User: What chemical problem does this site on a Bacillota SMI1/KNR4 family protein pose for a nanobody?

Target: MFEDLDKFIAENPEEVLVTGGWTDDKVSELEKQLGIAFREEVKIFMRKYGVLMGYGVEIAACGRNGYSRFVEATLRFRKNGLEKKYIVIEGDGELAYCLNNETGEIVNWGLDNLEVYPEAGSLESFVLAQLEEGKMNW

Starting nanobody: QVQLQESGGGLVQPGGSLRLSCAASGSLSDFAELGWYRQAPGKQRELVAAIWFSGVPHYADSVKGRFTISRDNAKNTVYLQMNSLKPEDTAVYYCTATDIDTLEKYWGQGTQVTVSS

Predicted structure:
Amino acid sequence: MFEDLDKFIAENPEEVLVTGGWTDDKVSELEKQLGIAFREEVKIFMRKYGVLMGYGVEIAACGRNGYSRFVEATLRFRKNGLEKKYIVIEGDGELAYCLNNETGEIVNWGLDNLEVYPEAGSLESFVLAQLEEGKMNW
Amino acid sequence: QVQLQESGGGLVQPGGSLRLSCAASGSLSDFAELGWYRQAPGKQRELVAAIWFSGVPHYADSVKGRFTISRDNAKNTVYLQMNSLKPEDTAVYYCTATDIDTLEKYWGQGTQVTVSS
């Protein structure tokens, strides 16, 4: 899982940071904080990459200190009406890119209209597309 | 909490040089990115230079060839060498650091650089 993303990271070692290497105990703690069981690809992303940063992409899935922007952002957007099945993986104060924890698809959701729009078919394709676009414009 | 302390700002003539320093309260290995931003009166804050975790630098087009970012891990200090200064370089310069675990960006208090035409 994540073979194409792994290749991209290996080809760009000076520009893409991954902290990597989490235990199942830390991932389980984050599931408890959100009150949902994560899809396998979410758990693997957290364990394998942790924090991924490069070419303007910033994804803090799970830091070494146990901080997760996924958890922080998801809880914040839930207060504004985001459904519990969604995990926010990236966003700003008004727009969230979310994984649908039931389907694995990536959607966007905004505070301006509170509607869900398709974004990508998978977590890997979303992250890779963001990195490739960032690299092209670097 | 990360503390960043800038020094080295001041008044300089056009064509002159200044070296800014930024002392960090912790290890530079705790940061994914270290950098310098600036804000001129009436303008938005803009990136000047950054140095990546790998040591790779990045520069705004307006300063390429004139400014050099560097770091000294033993001293937990980031430097900005500014050569061939122009009046448009006049701004408050802020040191920044991005936490490797949270990706939160921390800011210094700023140091004034004034290039008198």
């Amino acid at each position: 899982m994540f073979e194409d993303l792994d290749k991209f990271i290996a080809e760009n070692p000076e520009e893409v940071l991954v902290t990597g290497g989490w235990t199942d105990d830390k991932v389980s703690e984050l599931e408890k904080q959100l009150g949902i069981a994560f899809r396998e690809e979410v758990k693997i992303f957290m364990r394998k990459y942790g924090v991924l940063m490069g070419y303007g992409v910033e994804i803090a899935a799970c830091g070494r200190n146990g901080y997760s922007r996924f958890v922080e952002a998801t809880l914040r957007f839930r207060k504004n009406g985001l459904e519990k099945k969604y995990i926010v993986i990236e966003g700003d104060g008004e727009l969230a890119y979310c994984l649908n924890n039931e389907t694995g698809e990536i959607v966007n959701w905004g505070l301006d209209n509170l509607e869900v729009y398709p974004e990508a078919g998978s977590l890997e394709s979303f992250v890779l597309a963001q990195l490739e676009e960032g690299k092209m414009n670097w | 909490q990360v503390q960043l302390q800038e020094s080295g700002g001041g008044l300089v003539q056009p064509g002159g040089s200044l070296r800014l320093s930024c002392a960090a309260s912790g290890s530079l290995s705790d940061f994914a990115e270290l950098g310098w931003y600036r804000q001129a009166p009436g303008k938005q804050r803009e990136l000047v230079a950054a140095i990546w975790f790998s040591g790779v630098p990045h520069y705004a087009d307006s300063v390429k060839g004139r400014f050099t970012i560097s770091r000294d891990n033993a001293k937990n200090t980031v430097y900005l060498q500014m050569n061939s200064l122009k009046p448009e370089d006049t701004a408050v310069y802020y040191c920044t650091a991005t936490d490797i675990d949270t990706l939160e960006k921390y800011w210094g208090q700023g140091t004034q650089v004034t290039v008198s035409s």

Model: The site mixes nonpolar and charged surfaces. The target's strands carry V51, M53 and A60 alongside acidic E58, one loop offers E14, E15, V16 and L17, and R64 and R69 add positive charge. A binder has to cover the greasy parts while accommodating the charges.

Every structure and binding outcome here comes from computation, not experiment. Numbering is sequential along each chain, with no antibody scheme. Substitutions are always in the binder, made on the best design so far, the baseline.

User: What does F53Y do in CDR2?

Model: Predicted affinity is essentially unchanged. The binder's F53 rests against target V16 and L17, while tyrosine keeps only L17, and binder S54 loses its hold on target E14. The added hydroxyl seems to offer no net benefit, and the baseline stays.

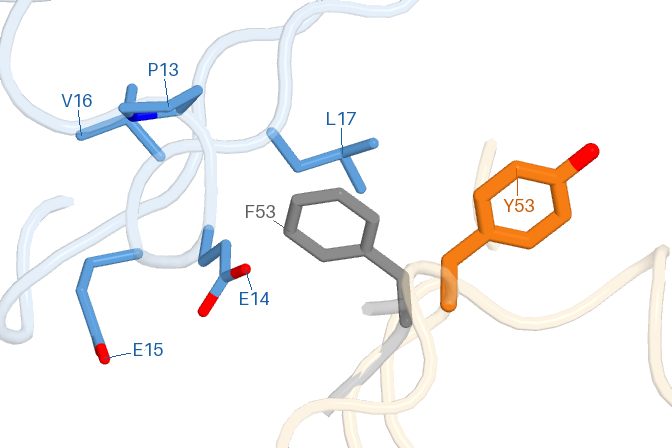
F53Y near target E14, V16 and L17, with the old side chain gray, the new one orange and target residues blue. Throughout, dashed lines are the polar contacts of just the one model drawn; only those that persist from model to model count as bonds in the text.

User: How about W52H with I100F?

Model: This design is predicted to bind far worse. Binder W52 in CDR2 lies against target M53 and G54, and I100 in CDR3 against target L17 and T19. After the substitutions, the nanobody cannot be placed reliably, so there are no new contacts to interpret, and either could be responsible.

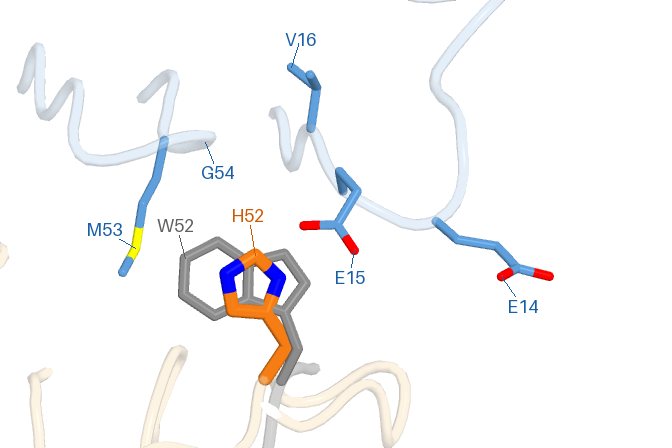
W52H with target E15, M53 and G54.

User: And F53N with S54K?

Model: The pair is predicted to bind more weakly. Small, polar asparagine finds no lasting contact where the ring covered target V16 and L17. Lysine hydrogen-bonds to the backbone of target P13, replacing serine's bond to E14. Lost nonpolar cover is a plausible cause, though the two effects cannot be separated.

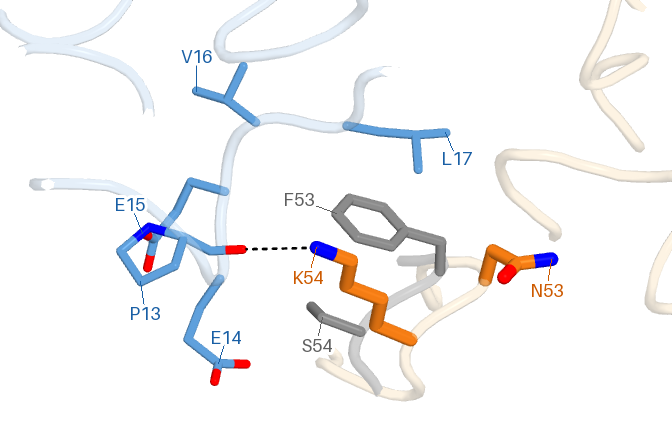
F53N and S54K beside the target loop from P13 to L17.

User: What happens with F53W and T98K?

Model: Predicted affinity increases. Tryptophan keeps target V16 and L17 covered with a larger ring. In CDR3, lysine trades threonine's contact with target M53 for a salt bridge to target E58, while binder A32 now meets M53. Both substitutions suit their surroundings, and neither can take sole credit. They are carried forward as the new baseline.

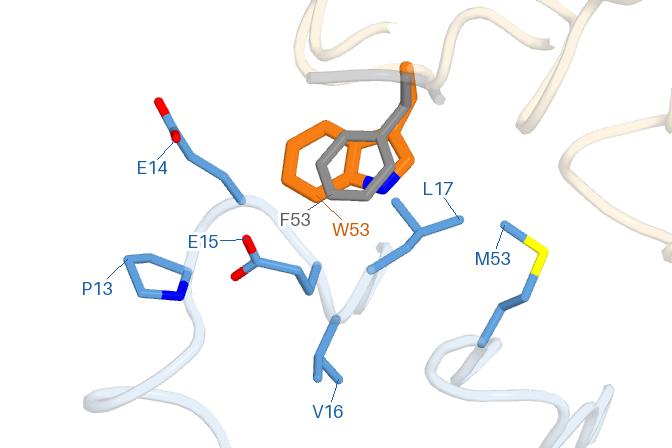
F53W with target E14, V16, L17 and M53.

User: What about I100S and D101E in CDR3?

Model: By the model, this design is much less likely to bind. Serine only grazes target L17 and T19, which isoleucine sat against. Glutamate preserves the binder's salt bridge and backbone hydrogen bond to target R64 but loses G63 and N65, and binder W53 leaves target V16. Keeping the charge pair appears insufficient when the surrounding fit loosens.

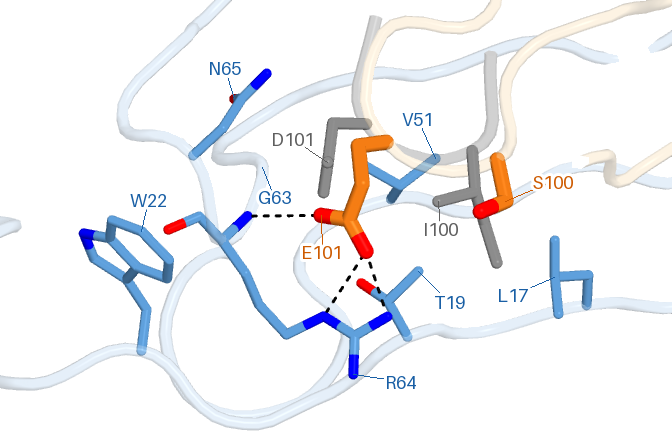
I100S and D101E with target L17, T19, G63, R64 and N65.

User: How does A32Y in CDR1 fare?

Model: It is predicted to bind far more weakly. The alanine's methyl group touches target M53, whereas tyrosine leaves the complex without a dependable arrangement. The likely reading is that there is too little room for a ring.

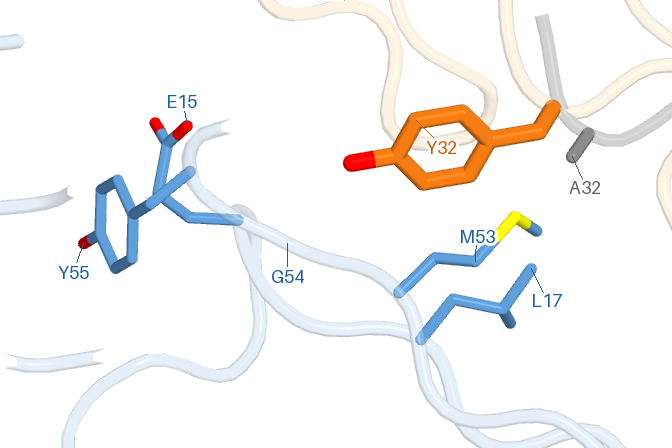
A32Y near target M53, G54 and Y55.

User: And T102S with L103V?

Model: Predicted affinity decreases. Serine still touches target Y67, but the backbone hydrogen bond from binder position 102 to target R69 is gone. Leucine spans target V51, M53, E58 and A60, while the shorter valine reaches only M53 and E58. Trimming both side chains probably leaves CDR3 less securely seated.

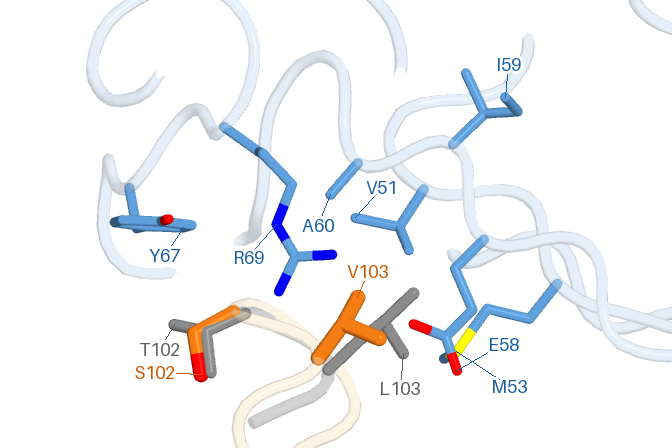
T102S and L103V with target V51, M53, E58, A60, Y67 and R69.

User: What comes of D101L with T102K?

Model: The design is predicted to bind much worse, and no trustworthy binding mode emerges. The substitutions remove the aspartate paired with target R64 and put a positive charge where threonine met target Y67 and R69. Lost attraction and new repulsion could both contribute.

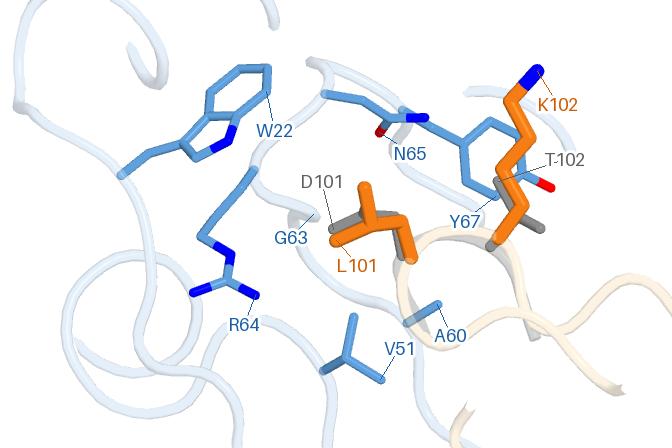
D101L and T102K near target R64, N65 and Y67.

User: What does W52L do?

Model: This one is predicted to bind more tightly. In the current baseline, binder W52 touches target E15 and W138. Leucine keeps only E15, but binder W53 gains target E14 and E15, and binder K98 nestles against target E58. The smaller side chain may let its neighbor settle onto the loop. W52L joins F53W and T98K in the baseline.

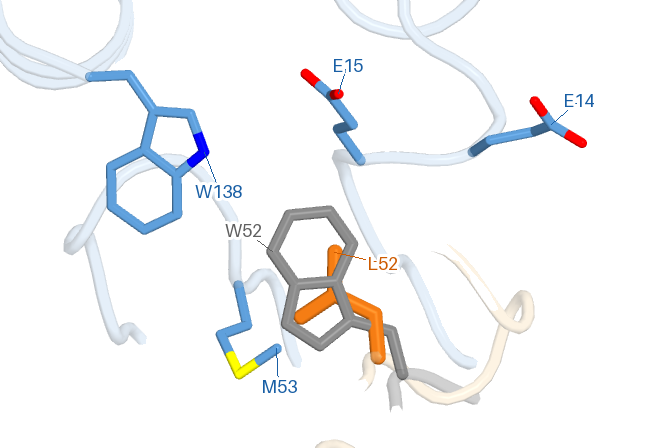
W52L with target E14, E15, M53 and W138.

User: How about L103K?

Model: Predicted affinity decreases sharply. Leucine covers target V51, M53, E58 and A60 and hydrogen-bonds through its backbone to R69. With lysine, the nanobody's position becomes uncertain. Although target E58 is close, a charged tip probably suits this largely nonpolar patch poorly.

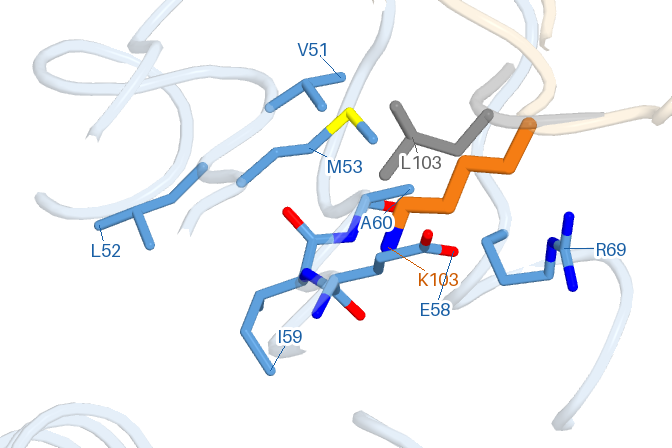
L103K with target V51, M53, E58, A60 and R69.

User: And the opposite charge, L103D?

Model: It too is predicted to bind far worse. Aspartate forms a salt bridge with target R69, but sits near the like charge of E58 and gives up V51, M53 and A60. Hydrogen bonds from binder D101 to target R64 and from binder T102 to target R69 also disappear. The new ion pair apparently cannot repay those losses.

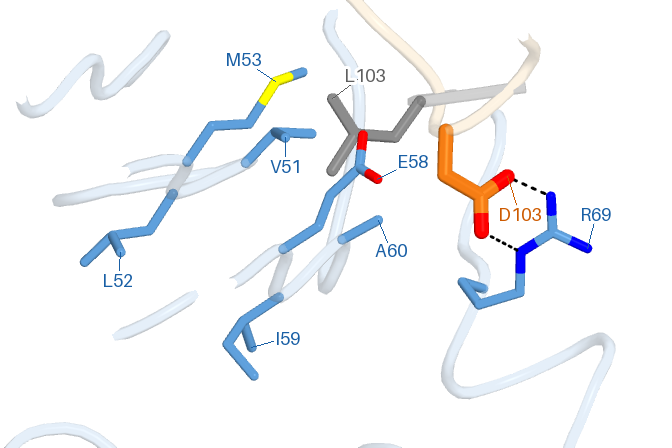
L103D with target M53, E58 and R69.

User: What about S54H with T102F?

Model: The model makes this design far less likely to bind. Phenylalanine retains target Y67 and the backbone bond to R69, and extends over S68 and E72. Histidine, however, shifts its hydrogen bond from target E14 to P13, and binder W53 loses target E14, E15 and V16. Disruption of CDR2 may outweigh the broader CDR3 contact, though neither substitution is tested alone.

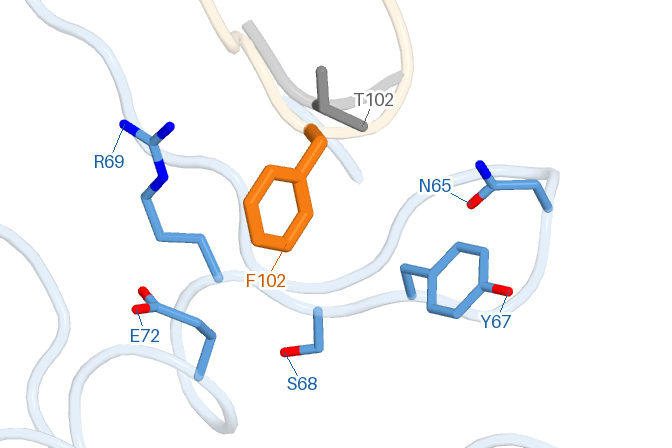
T102F with target Y67, S68, R69 and E72.

User: What does L103P give?

Model: A large decrease in predicted affinity. Proline touches target Y67 and R69 instead of the strand patch under leucine, and the backbone hydrogen bonds from binder positions 102 and 103 to R69 are both lost. Proline has no amide hydrogen and restricts the backbone, so it probably distorts this part of CDR3.

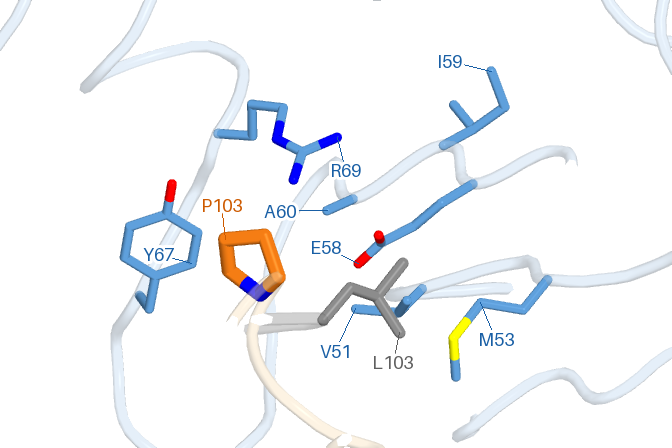
L103P with target V51, M53, A60, Y67 and R69.

User: And S54T with L103A?

Model: They are predicted to bind worse. Threonine reproduces serine's contact and hydrogen bond with target E14. Alanine keeps the backbone bond to target R69 and contact with E58, but cannot reach V51, M53 or A60. That points to lost nonpolar contact as the likelier cause, even though binder K98 now touches target M53.

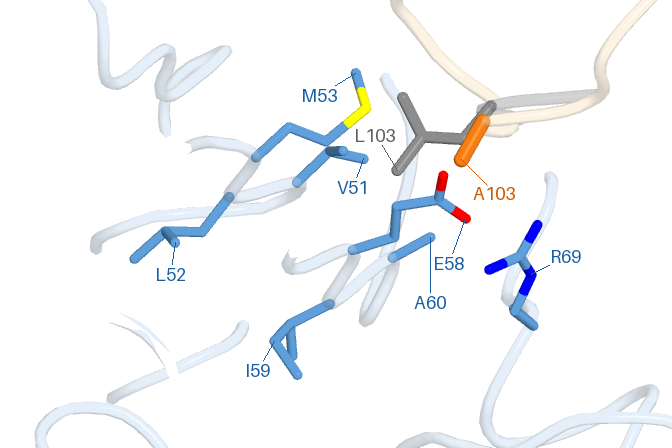
L103A with target V51, M53, E58, A60 and R69.

User: How do V56L and D101L fare together?

Model: Predicted affinity decreases. In CDR2, L56 adds target E15 to valine's contact with E14, and binder H58 gains a hydrogen bond to E15. Binder L101 still lies against target R64 and N65 but makes neither the salt bridge nor the hydrogen bond to R64. Those polar losses plausibly outweigh the gains.

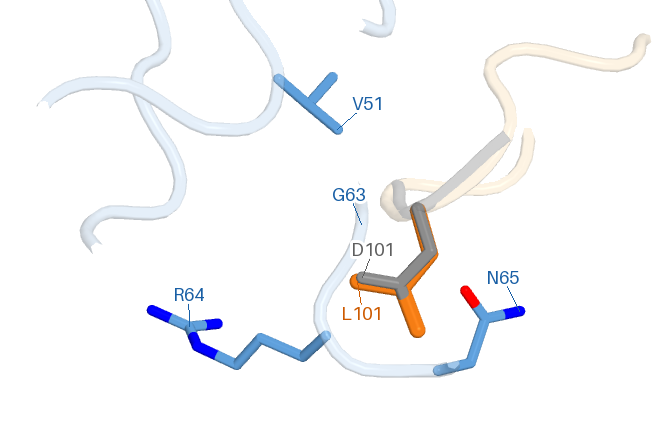
D101L with target G63, R64 and N65.

User: Which design is best overall?

Model: The one carrying W52L, F53W and T98K. It is predicted to bind far better than the start, and its interface is modelled with confidence.

Final nanobody: QVQLQESGGGLVQPGGSLRLSCAASGSLSDFAELGWYRQAPGKQRELVAAILWSGVPHYADSVKGRFTISRDNAKNTVYLQMNSLKPEDTAVYYCTAKDIDTLEKYWGQGTQVTVSS

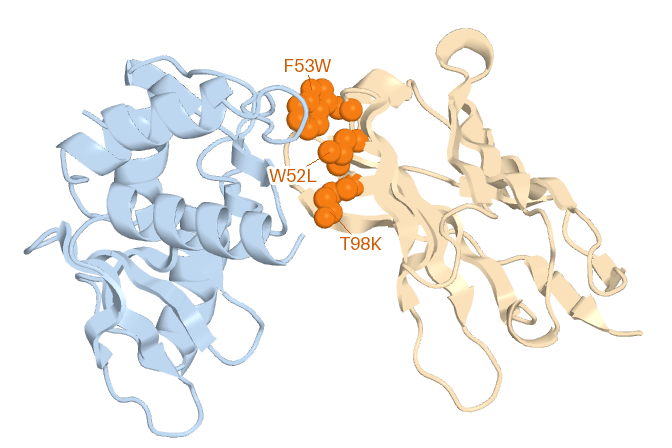
The final complex, with the target pale blue, the binder pale orange and side chains that differ from the start as orange spheres.

User: So what does this target want from a binder?

Model: In CDR3, the predictions favor L103 filling the patch formed by target V51, M53 and A60, with backbone hydrogen bonds from binder positions 102 and 103 to target R69. Around that core they favor K98 opposite target E58, D101 opposite target R64, and nonpolar I100 against target L17, although the evidence for these three comes from paired substitutions.

In CDR2, they favor a large aromatic, W53, across the target's loop from E14 to L17, with the smaller L52 beside it and a small hydroxyl residue at 54 bonding to the backbone of target E14. In CDR1, binder position 32 is best kept small against target M53.

They disfavor charge, proline or a shorter side chain at binder position 103, a bulky ring at 32, and designs that lose the aspartate at 101 or pull W53 off the target's loop.